# Interface mutations in a minibinder against a bacterial SGNH esterase domain

A helical phenylalanine offered a prominent hydrophobic contact on the target, a bacterial SGNH hydrolase-type esterase domain-containing protein. A 71-residue minibinder was modelled against this site. All structures and changes in binding described here came from computation, not experiment.

Target sequence: MSGKYDALFDPESLRAIQEFYDTRERWQEILAYRKLADRIGHVRNLFYGDSITEAWPLHEHFPNHSLLNRGIGGDNVCGLYLRLAEDVFAYTPEKVFILIGINGIELPKQLILDRTRAVAELIRERGSRVYLGSILPLREPDGWDRFRYQDKIVEINAEQKAWSERNLDGFIDYHSLLKDETGQLAAEYARPDGTHVMPGAYRVMADAVRPFLA

Starting binder sequence: GREEALRQAREIEEFADSFSRNPPPLDLLAAFFIVSHDTLLRNVNDGLITAAEYRKAMIKLFDLKKQNGLV

This is the structural model for those sequences.
């Protein structure tokens, strides 16, 4: 793991998150059950993120591609950083598709930007081509609390698109494809929480990512 | 069921009170908000807690965010 990003991921914060997730979401247990690099070996396409990625039935959408789903529900960028070795590098992926940011959206915008970029750069330094996906739009009512961040999500996506086009292998704008005319996650794509998505949304996302698959 | 959902809401409120008194690192707060929000929202949508019970816990989470400059 490169040390040049250690200031963004200070050890005390990482330890605190690790302990919290281990006690509630069984984050460590998920990692243990998925420790399968000796069985799976190399994969061409690896999808890396949180519950949006975890719930995506990728093998059904792409039955003729070599791919692996490494989404963990509730995960944030710090969680992605922590599991890079076991969930990404161990599979020597040709391409990695990152979708992350809704968890931890309360944090300062620049910190979210910089941490996501650091994870993407670390993966690219290991030889993978890296594609960053936009954070999905939200729909009212998702409990009213998260919808406050809709404008912040748009700002983050615009800045990450510009940065990714210069520094990564691509940017996949799921957000623009899933929003309605008001800018919200379209009603037919929204689960009741206004954050997670219906099967039709995953079809749209699958079509958007398909041209980039190895 | 409902008894477990109420216990979860009370636990979240107690953690929020504790964190208000002894603020943890910001990344722990962000993780706490994610898990707490998802738990409360699932339980109200499943009919296991009332809208009033949901709002009571959510107010504590909002106040904690405000205390830490996150809103």
């Amino acid at each position: 793991m490169s040390g040049k990003y250690d200031a963004l991921f200070d050890p005390e914060s990482l330890r605190a998150i690790q302990e919290f997730y281990d006690t509630r979401e069984r984050w460590q247990e998920i990692l243990a059950y998925r420790k399968l690099a000796d069985r799976i070996g190399h994969v061409r396409n690896l999808f890396y993120g949180d519950s949006i990625t975890e719930a995506w039935p990728l093998h059904e959408h792409f039955p003729n591609h070599s791919l692996l789903n490494r989404g963990i529900g509730g995960d944030n960028v710090c969680g992605l950083y922590l599991r890079l070795a076991e969930d990404v590098f161990a599979y020597t992926p040709e391409k990695v598709f990152i979708l992350i940011g809704i968890n931890g959206i309360e944090l300062p915008k620049q910190l979210i930007l910089d941490r996501t970029r650091a994870v993407a750069e670390l993966i690219r330094e290991r030889g993978s081509r890296v594609y960053l996906g936009s954070i999905l739009p939200l729909r009212e009512p998702d409990g009213w609390d998260r919808f406050r961040y809709q404008d912040k999500i748009v700002e983050i996506n615009a800045e990450q698109k510009a940065w990714s086009e210069r520094n990564l292998d691509g940017f996949i704008d799921y957000h623009s494809l899933l929003k309605d005319e008001t800018g919200q996650l379209a009603a037919e794509y929204a689960r009741p929480d206004g954050t997670h998505v219906m099967p039709g949304a995953y079809r749209v996302m699958a079509d958007a990512v398909r041209p980039f698959l190895a | 069921g409902r008894e477990e959902a109420l216990r979860q809401a009370r636990e979240i409120e107690e953690f929020a009170d504790s964190f208000s008194r002894n603020p943890p690192p910001l990344d722990l707060l962000a993780a706490f908000f994610i898990v707490s929000h998802d738990t409360l929202l699932r339980n109200v949508n499943d009919g296991l807690i009332t809208a009033a019970e949901y709002r009571k816990a959510m107010i504590k989470l909002f106040d904690l965010k405000k205390q830490n400059g996150l809103v």

Initially, binder helix 2 lay across target F20, Y21, N103 and E106, while helix 3 met the target segment from G143 to Y149. Each round mutated the parent sequence, meaning the best design up to that point. Residues belong to the binder unless marked as the target's.

## Helix 2 and the C-terminal contacts

In round 1, L to G at position 41 was predicted to stabilize the complex greatly. Both residues at this helix 2 position only grazed target D193, but with glycine, V44 settled against D193 and N45 gained packing and a backbone hydrogen bond with target R191. Removing the side chain probably let the helix approach this target loop. G41 was carried forward.

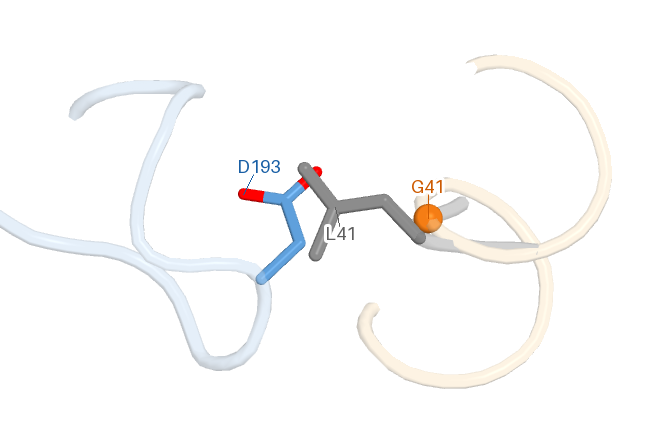
L to G at position 41 near target D193, with the old binder laid onto the new pose, the old side chain gray, the new residue orange and the target blue. The close-ups each come from a single predicted structure, whose polar contacts are dashed; the text goes by what most predictions agree on, which may be fewer bonds.

Round 2, V to I at position 35 in helix 2, ranked level with the parent sequence and was not retained. Valine touched target F20 and R24, whereas isoleucine touched only F20. The extra methyl group apparently fitted without adding anything useful.

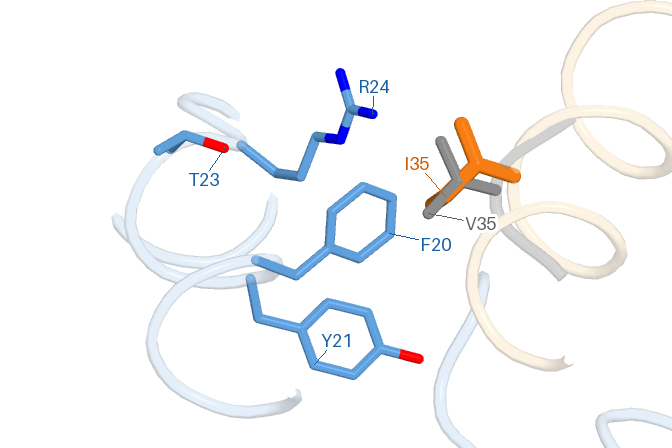
V to I at position 35, with target F20, Y21, T23 and R24.

Round 3 combined G to L at position 41 with M to Q at position 58 and ranked far worse. No reliable pose emerged. In the parent sequence, G41 lay near target D193 and M58, in helix 3, rested on target W144. Undoing round 1 could account for the loss, so the effect of the more polar glutamine remained unknown.

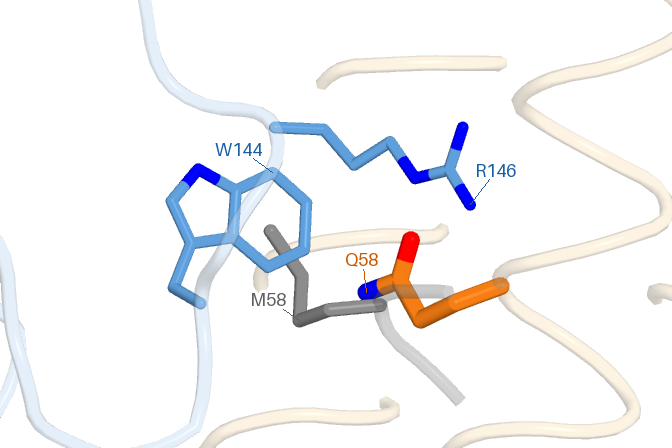
M to Q at position 58, with target W144 and R146.

In round 4, V to I at position 71 was predicted to be tolerated, without benefit. The C-terminal valine lay against target Y149, and the longer isoleucine also reached target R148. Extra contact at a potentially mobile chain end may have been worth little, and valine stayed.

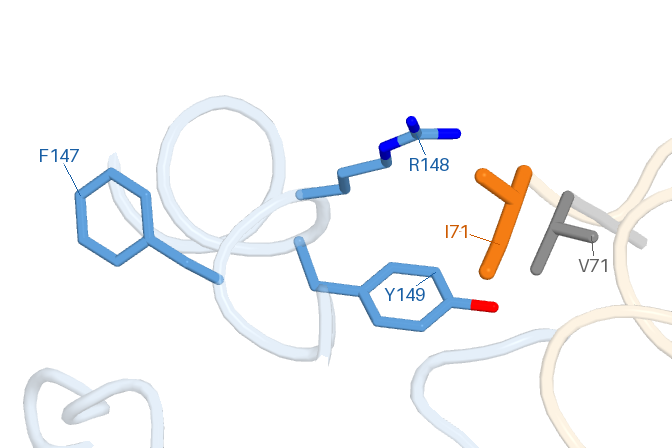
V to I at position 71, with target F147, R148 and Y149.

## Helix 2 along the target loops

Round 5, G to S at position 41, was computed to be unfavorable. Serine pressed against target D193 and hydrogen-bonded to it, but N45 lost its backbone hydrogen bond to target R191. As with leucine, a side chain here seemed to hinder the seating of neighboring residues, even when it made a bond of its own.

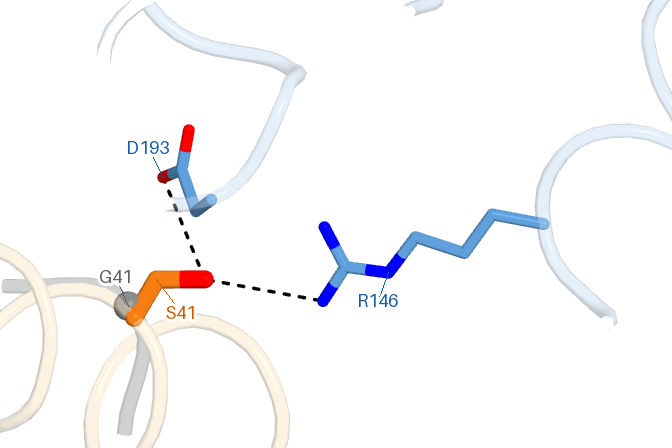
G to S at position 41, with target R146 and D193.

In round 6, N to Y at position 45 was predicted to be severely damaging. Asparagine had fitted against target R191, P192 and D193, with a backbone hydrogen bond to R191 and hydrogen bonds to both the backbone and side chain of D193. The tyrosine variant could not be placed with confidence. Its large ring presumably could not reproduce the bonding of a compact amide.

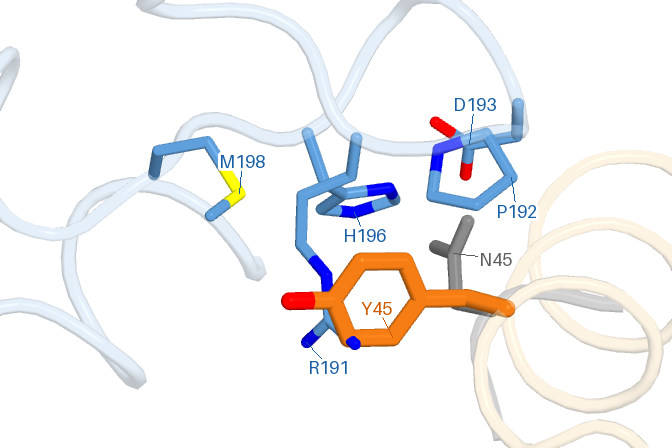
N to Y at position 45, laid onto the earlier design's pose, with target R191, P192, D193, H196 and M198.

Round 7 introduced I to V at position 34, which was computed to be neutral and was not kept. Isoleucine, midway along helix 2, contacted target G74, N76 and N103. Valine exchanged the N76 contact for one with target Y21, apparently an even trade.

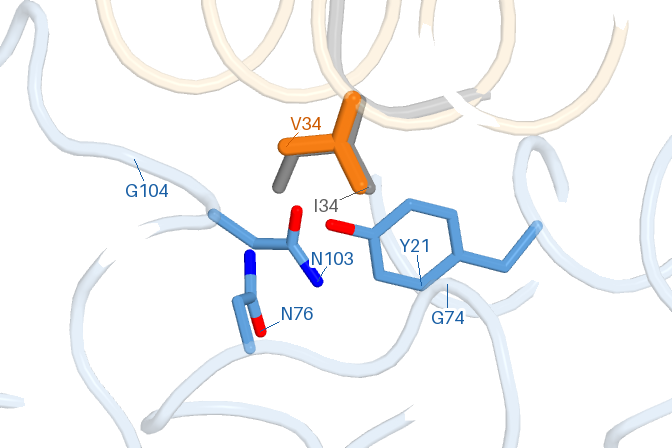
I to V at position 34, with target Y21, G74, N76 and N103.

N to G at position 45, in round 8, was predicted to destabilize the complex. Glycine made no lasting target contact in place of the asparagine network. V44 also left target D193, and the distant L26 left target L107 and P108. With both a larger and a smaller residue ranking lower, the amide's particular fit appeared to matter.

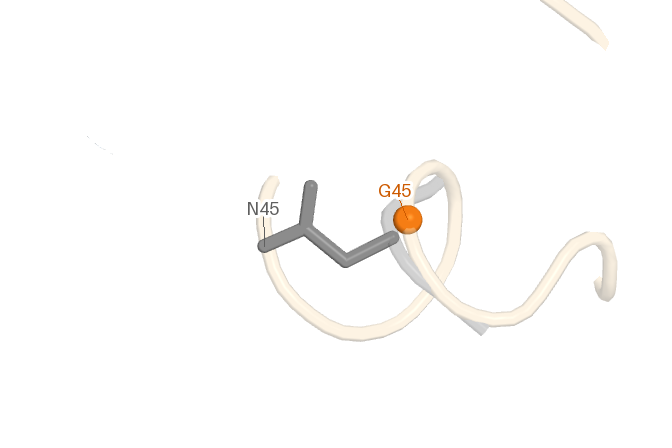
N to G at position 45, with the old binder laid onto the new pose and no target residue close enough to draw.

In round 9, V to Y at position 44 was predicted to be advantageous. Valine had leaned on target D193, while tyrosine lay against target P192. Aromatic rings often pair well with the ring of proline, which may explain the gain. Y44 joined G41 in the parent sequence.

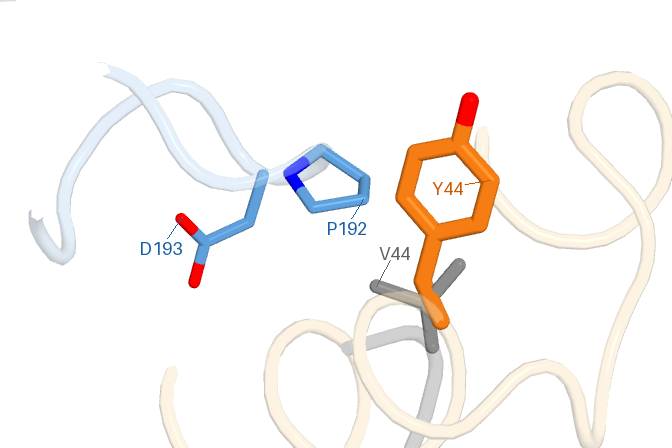
V to Y at position 44, with target P192 and D193.

## Contacts around target R146, E106 and D193

Round 10, F to H at position 62 in helix 3, left the ranking about unchanged, and phenylalanine stayed. It had rested on target R146, whereas histidine only brushed target D145. The phenyl contact therefore seemed to contribute little.

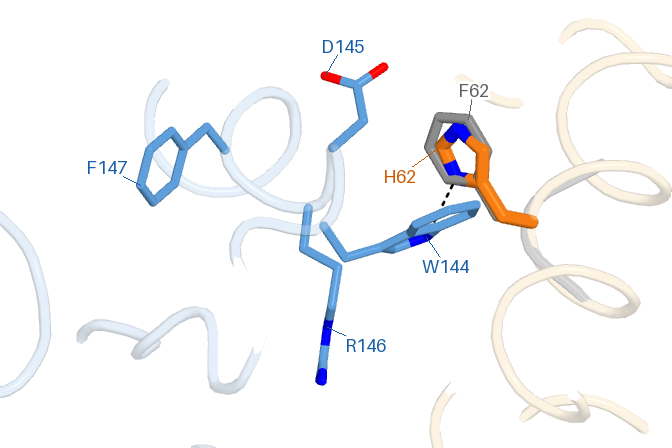
F to H at position 62, with target W144, D145, R146 and F147.

In round 11, H to R at position 37 ranked worse. Histidine, on helix 2, scarcely reached target E106, while arginine formed a salt bridge with it. That contact did not explain the loss, although desolvating and immobilizing a long charged side chain can cost more than an ion pair returns.

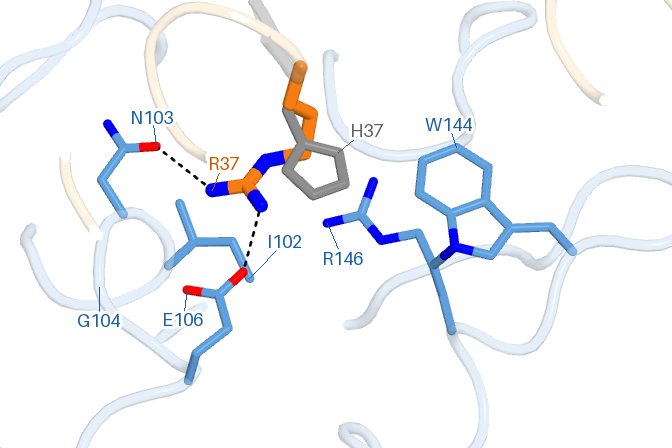
H to R at position 37, with target N103, E106, W144 and R146.

Round 12 applied G to S at position 41, now alongside Y44, and the mutation was predicted to be damaging. Serine made fuller contact with target D193 than glycine had, but Y54 of helix 3 lost its contact with that residue. The result again suggested that there was little room for a side chain here.

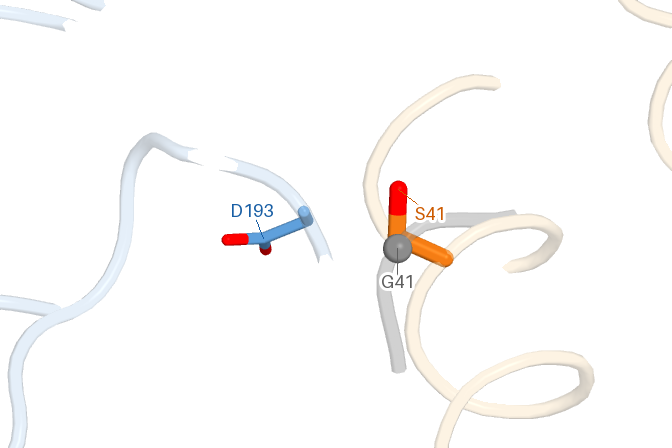
G to S at position 41, with target D193.

Round 13 paired F to K at position 33 with N to M at position 45 and was computed to be highly unfavorable. The variant had no dependable pose. F33 had lain against target E106, and N45 had bonded to the target loop from R191 to D193. Methionine's lack of an amide was a plausible cause, but its effect could not be separated from that of lysine.

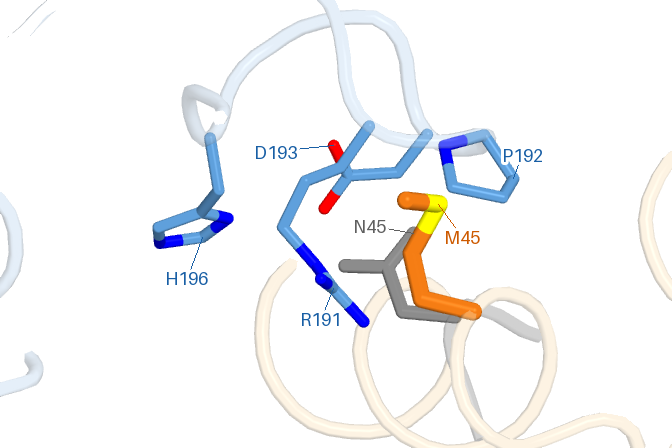
N to M at position 45, laid onto the earlier design's pose, with target R191, P192, D193 and H196.

## The target F20 patch and neighboring surfaces

In round 14, A to V at position 31 together with F to R at position 33 was predicted to destabilize the complex strongly. In the parent sequence, these helix 2 residues sat against target F20 and E106, respectively, but the variant's placement was uncertain. Crowding by valine or loss of the aromatic ring could have been responsible. Offering a positive charge to target E106 did not rescue the pair.

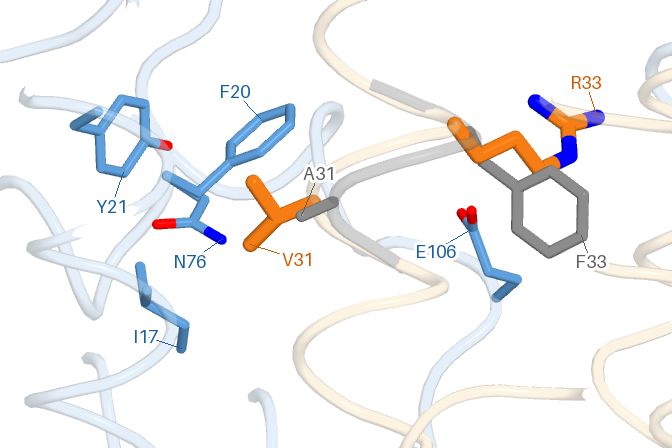
A to V at position 31 and F to R at position 33, with target I17, F20, Y21, N76 and E106.

Round 15, G to S at position 1 with F to W at position 33, ranked worse. Neither N-terminal residue engaged the target steadily. Tryptophan kept the contact with target E106, while D27 lost contact with target S13. The larger ring may have nudged helix 2, though neither mutation was tested alone.

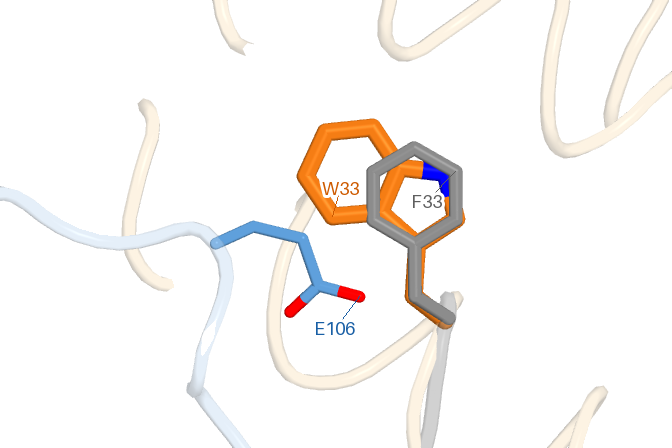
F to W at position 33, with target E106.

Round 16 combined A to V at position 31 with F to E at position 62 and was computed to be unfavorable. Valine still met target F20, but glutamate only skimmed target R146, F147 and Y149, where phenylalanine had rested on R146. K65 exchanged its salt bridge with target E106 for a hydrogen bond to target Y149, and L70 lost its backbone bond to that tyrosine. L26 left target P108, and D27 came near the like-charged target D10. These scattered changes suggested poorer seating, attributable to either mutation or both.

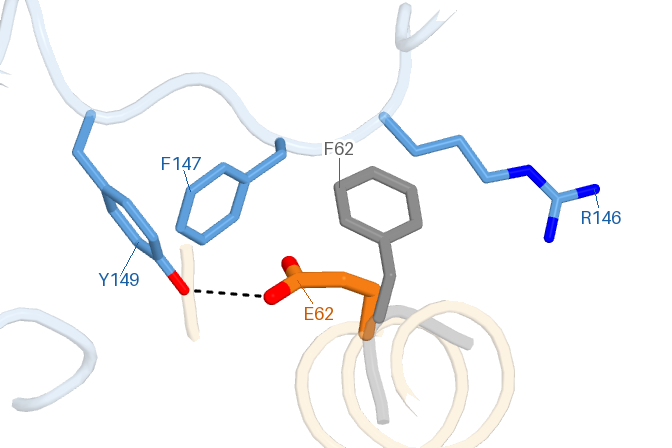
F to E at position 62, with target R146, F147 and Y149.

In round 17, F to M at position 15 with I to G at position 34 ranked far better. F15, in helix 1, had made no persistent target contact, whereas methionine reached target F20. Glycine gave up isoleucine's packing against target G74, N76 and N103, and only lightly touched target G74, N103 and R146.

The pose shifted. E11 gained a salt bridge with target R24 and A31 met target I17 and Y21, while L26, Y54 and R55 parted from target P108, D193 and W144, respectively. Less bulk at position 34 and a flexible methionine may together have settled the binder toward the F20 patch, but their contributions were not isolated. Both were carried forward.

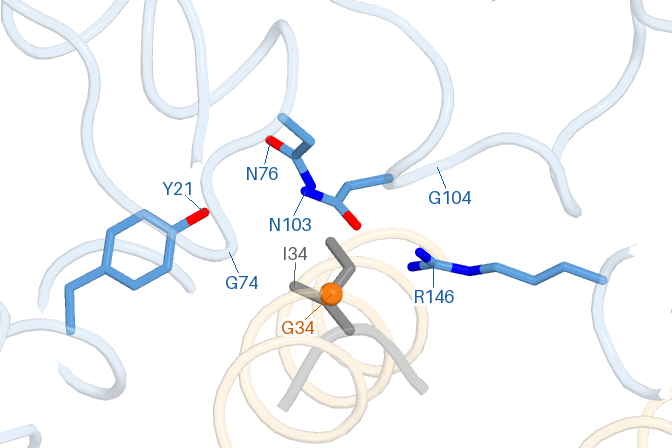
I to G at position 34, with target Y21, G74, N76, N103 and R146.

Round 18, F to R at position 62, was predicted to be tolerated without improvement and was not adopted. In the shifted pose, phenylalanine contacted target W144 and R148. Arginine lay against target D145 instead, while R55 regained target W144 and L28 reached target A16. These exchanges apparently balanced out.

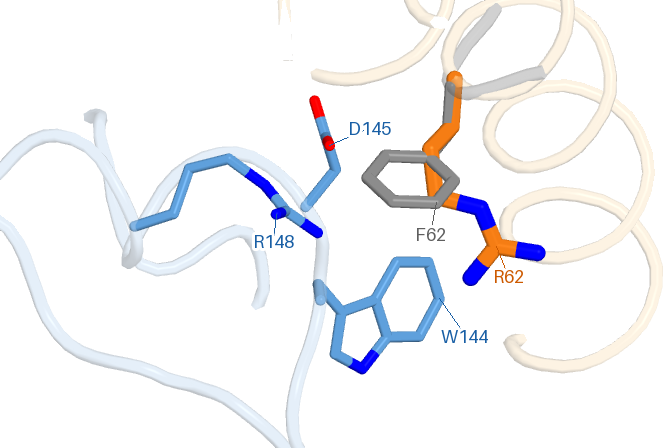
F to R at position 62, with target W144, D145 and R148.

## The whole interface

The best design was that of round 17, carrying M15, G34, G41 and Y44. It ranked far better than the starting sequence, and its interface was predicted with confidence.

Final binder sequence: GREEALRQAREIEEMADSFSRNPPPLDLLAAFFGVSHDTLGRNYNDGLITAAEYRKAMIKLFDLKKQNGLV

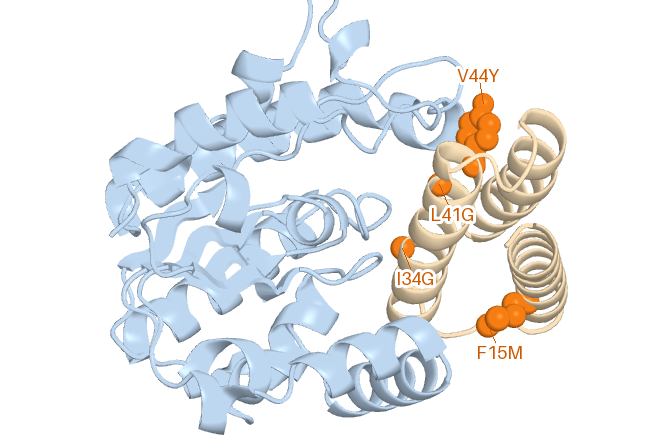
The final complex, with the target pale blue, the binder pale orange and the side chains that differ from the start as orange spheres.

The predictions favored a binder whose helix 2 could lie close to the target loops. Beside target R191 to D193, this meant glycine at position 41, tyrosine at 44 against the proline, and asparagine at 45 for hydrogen bonding. Around target F20, they favored a nonpolar surface of M15, L28, A31, F32 and V35, with M15 supported only in combination with G34. F33 covered target E106, and modelled salt bridges joined E11 to target R24, D27 to target R115, and K65 to target E106 and D145, although those charged positions were never mutated.

Positions 35 and 71 tolerated isoleucine, and position 62 tolerated histidine or arginine. The predictions disfavored leucine or even serine at 41, tyrosine or glycine at 45, and arginine at 37. Variants that replaced F33, or carried V31, M45 or E62, also ranked lower, though only as paired mutations. Overall, the predictions favored a close fit of the whole helix over an added hydrogen bond or salt bridge from a larger side chain.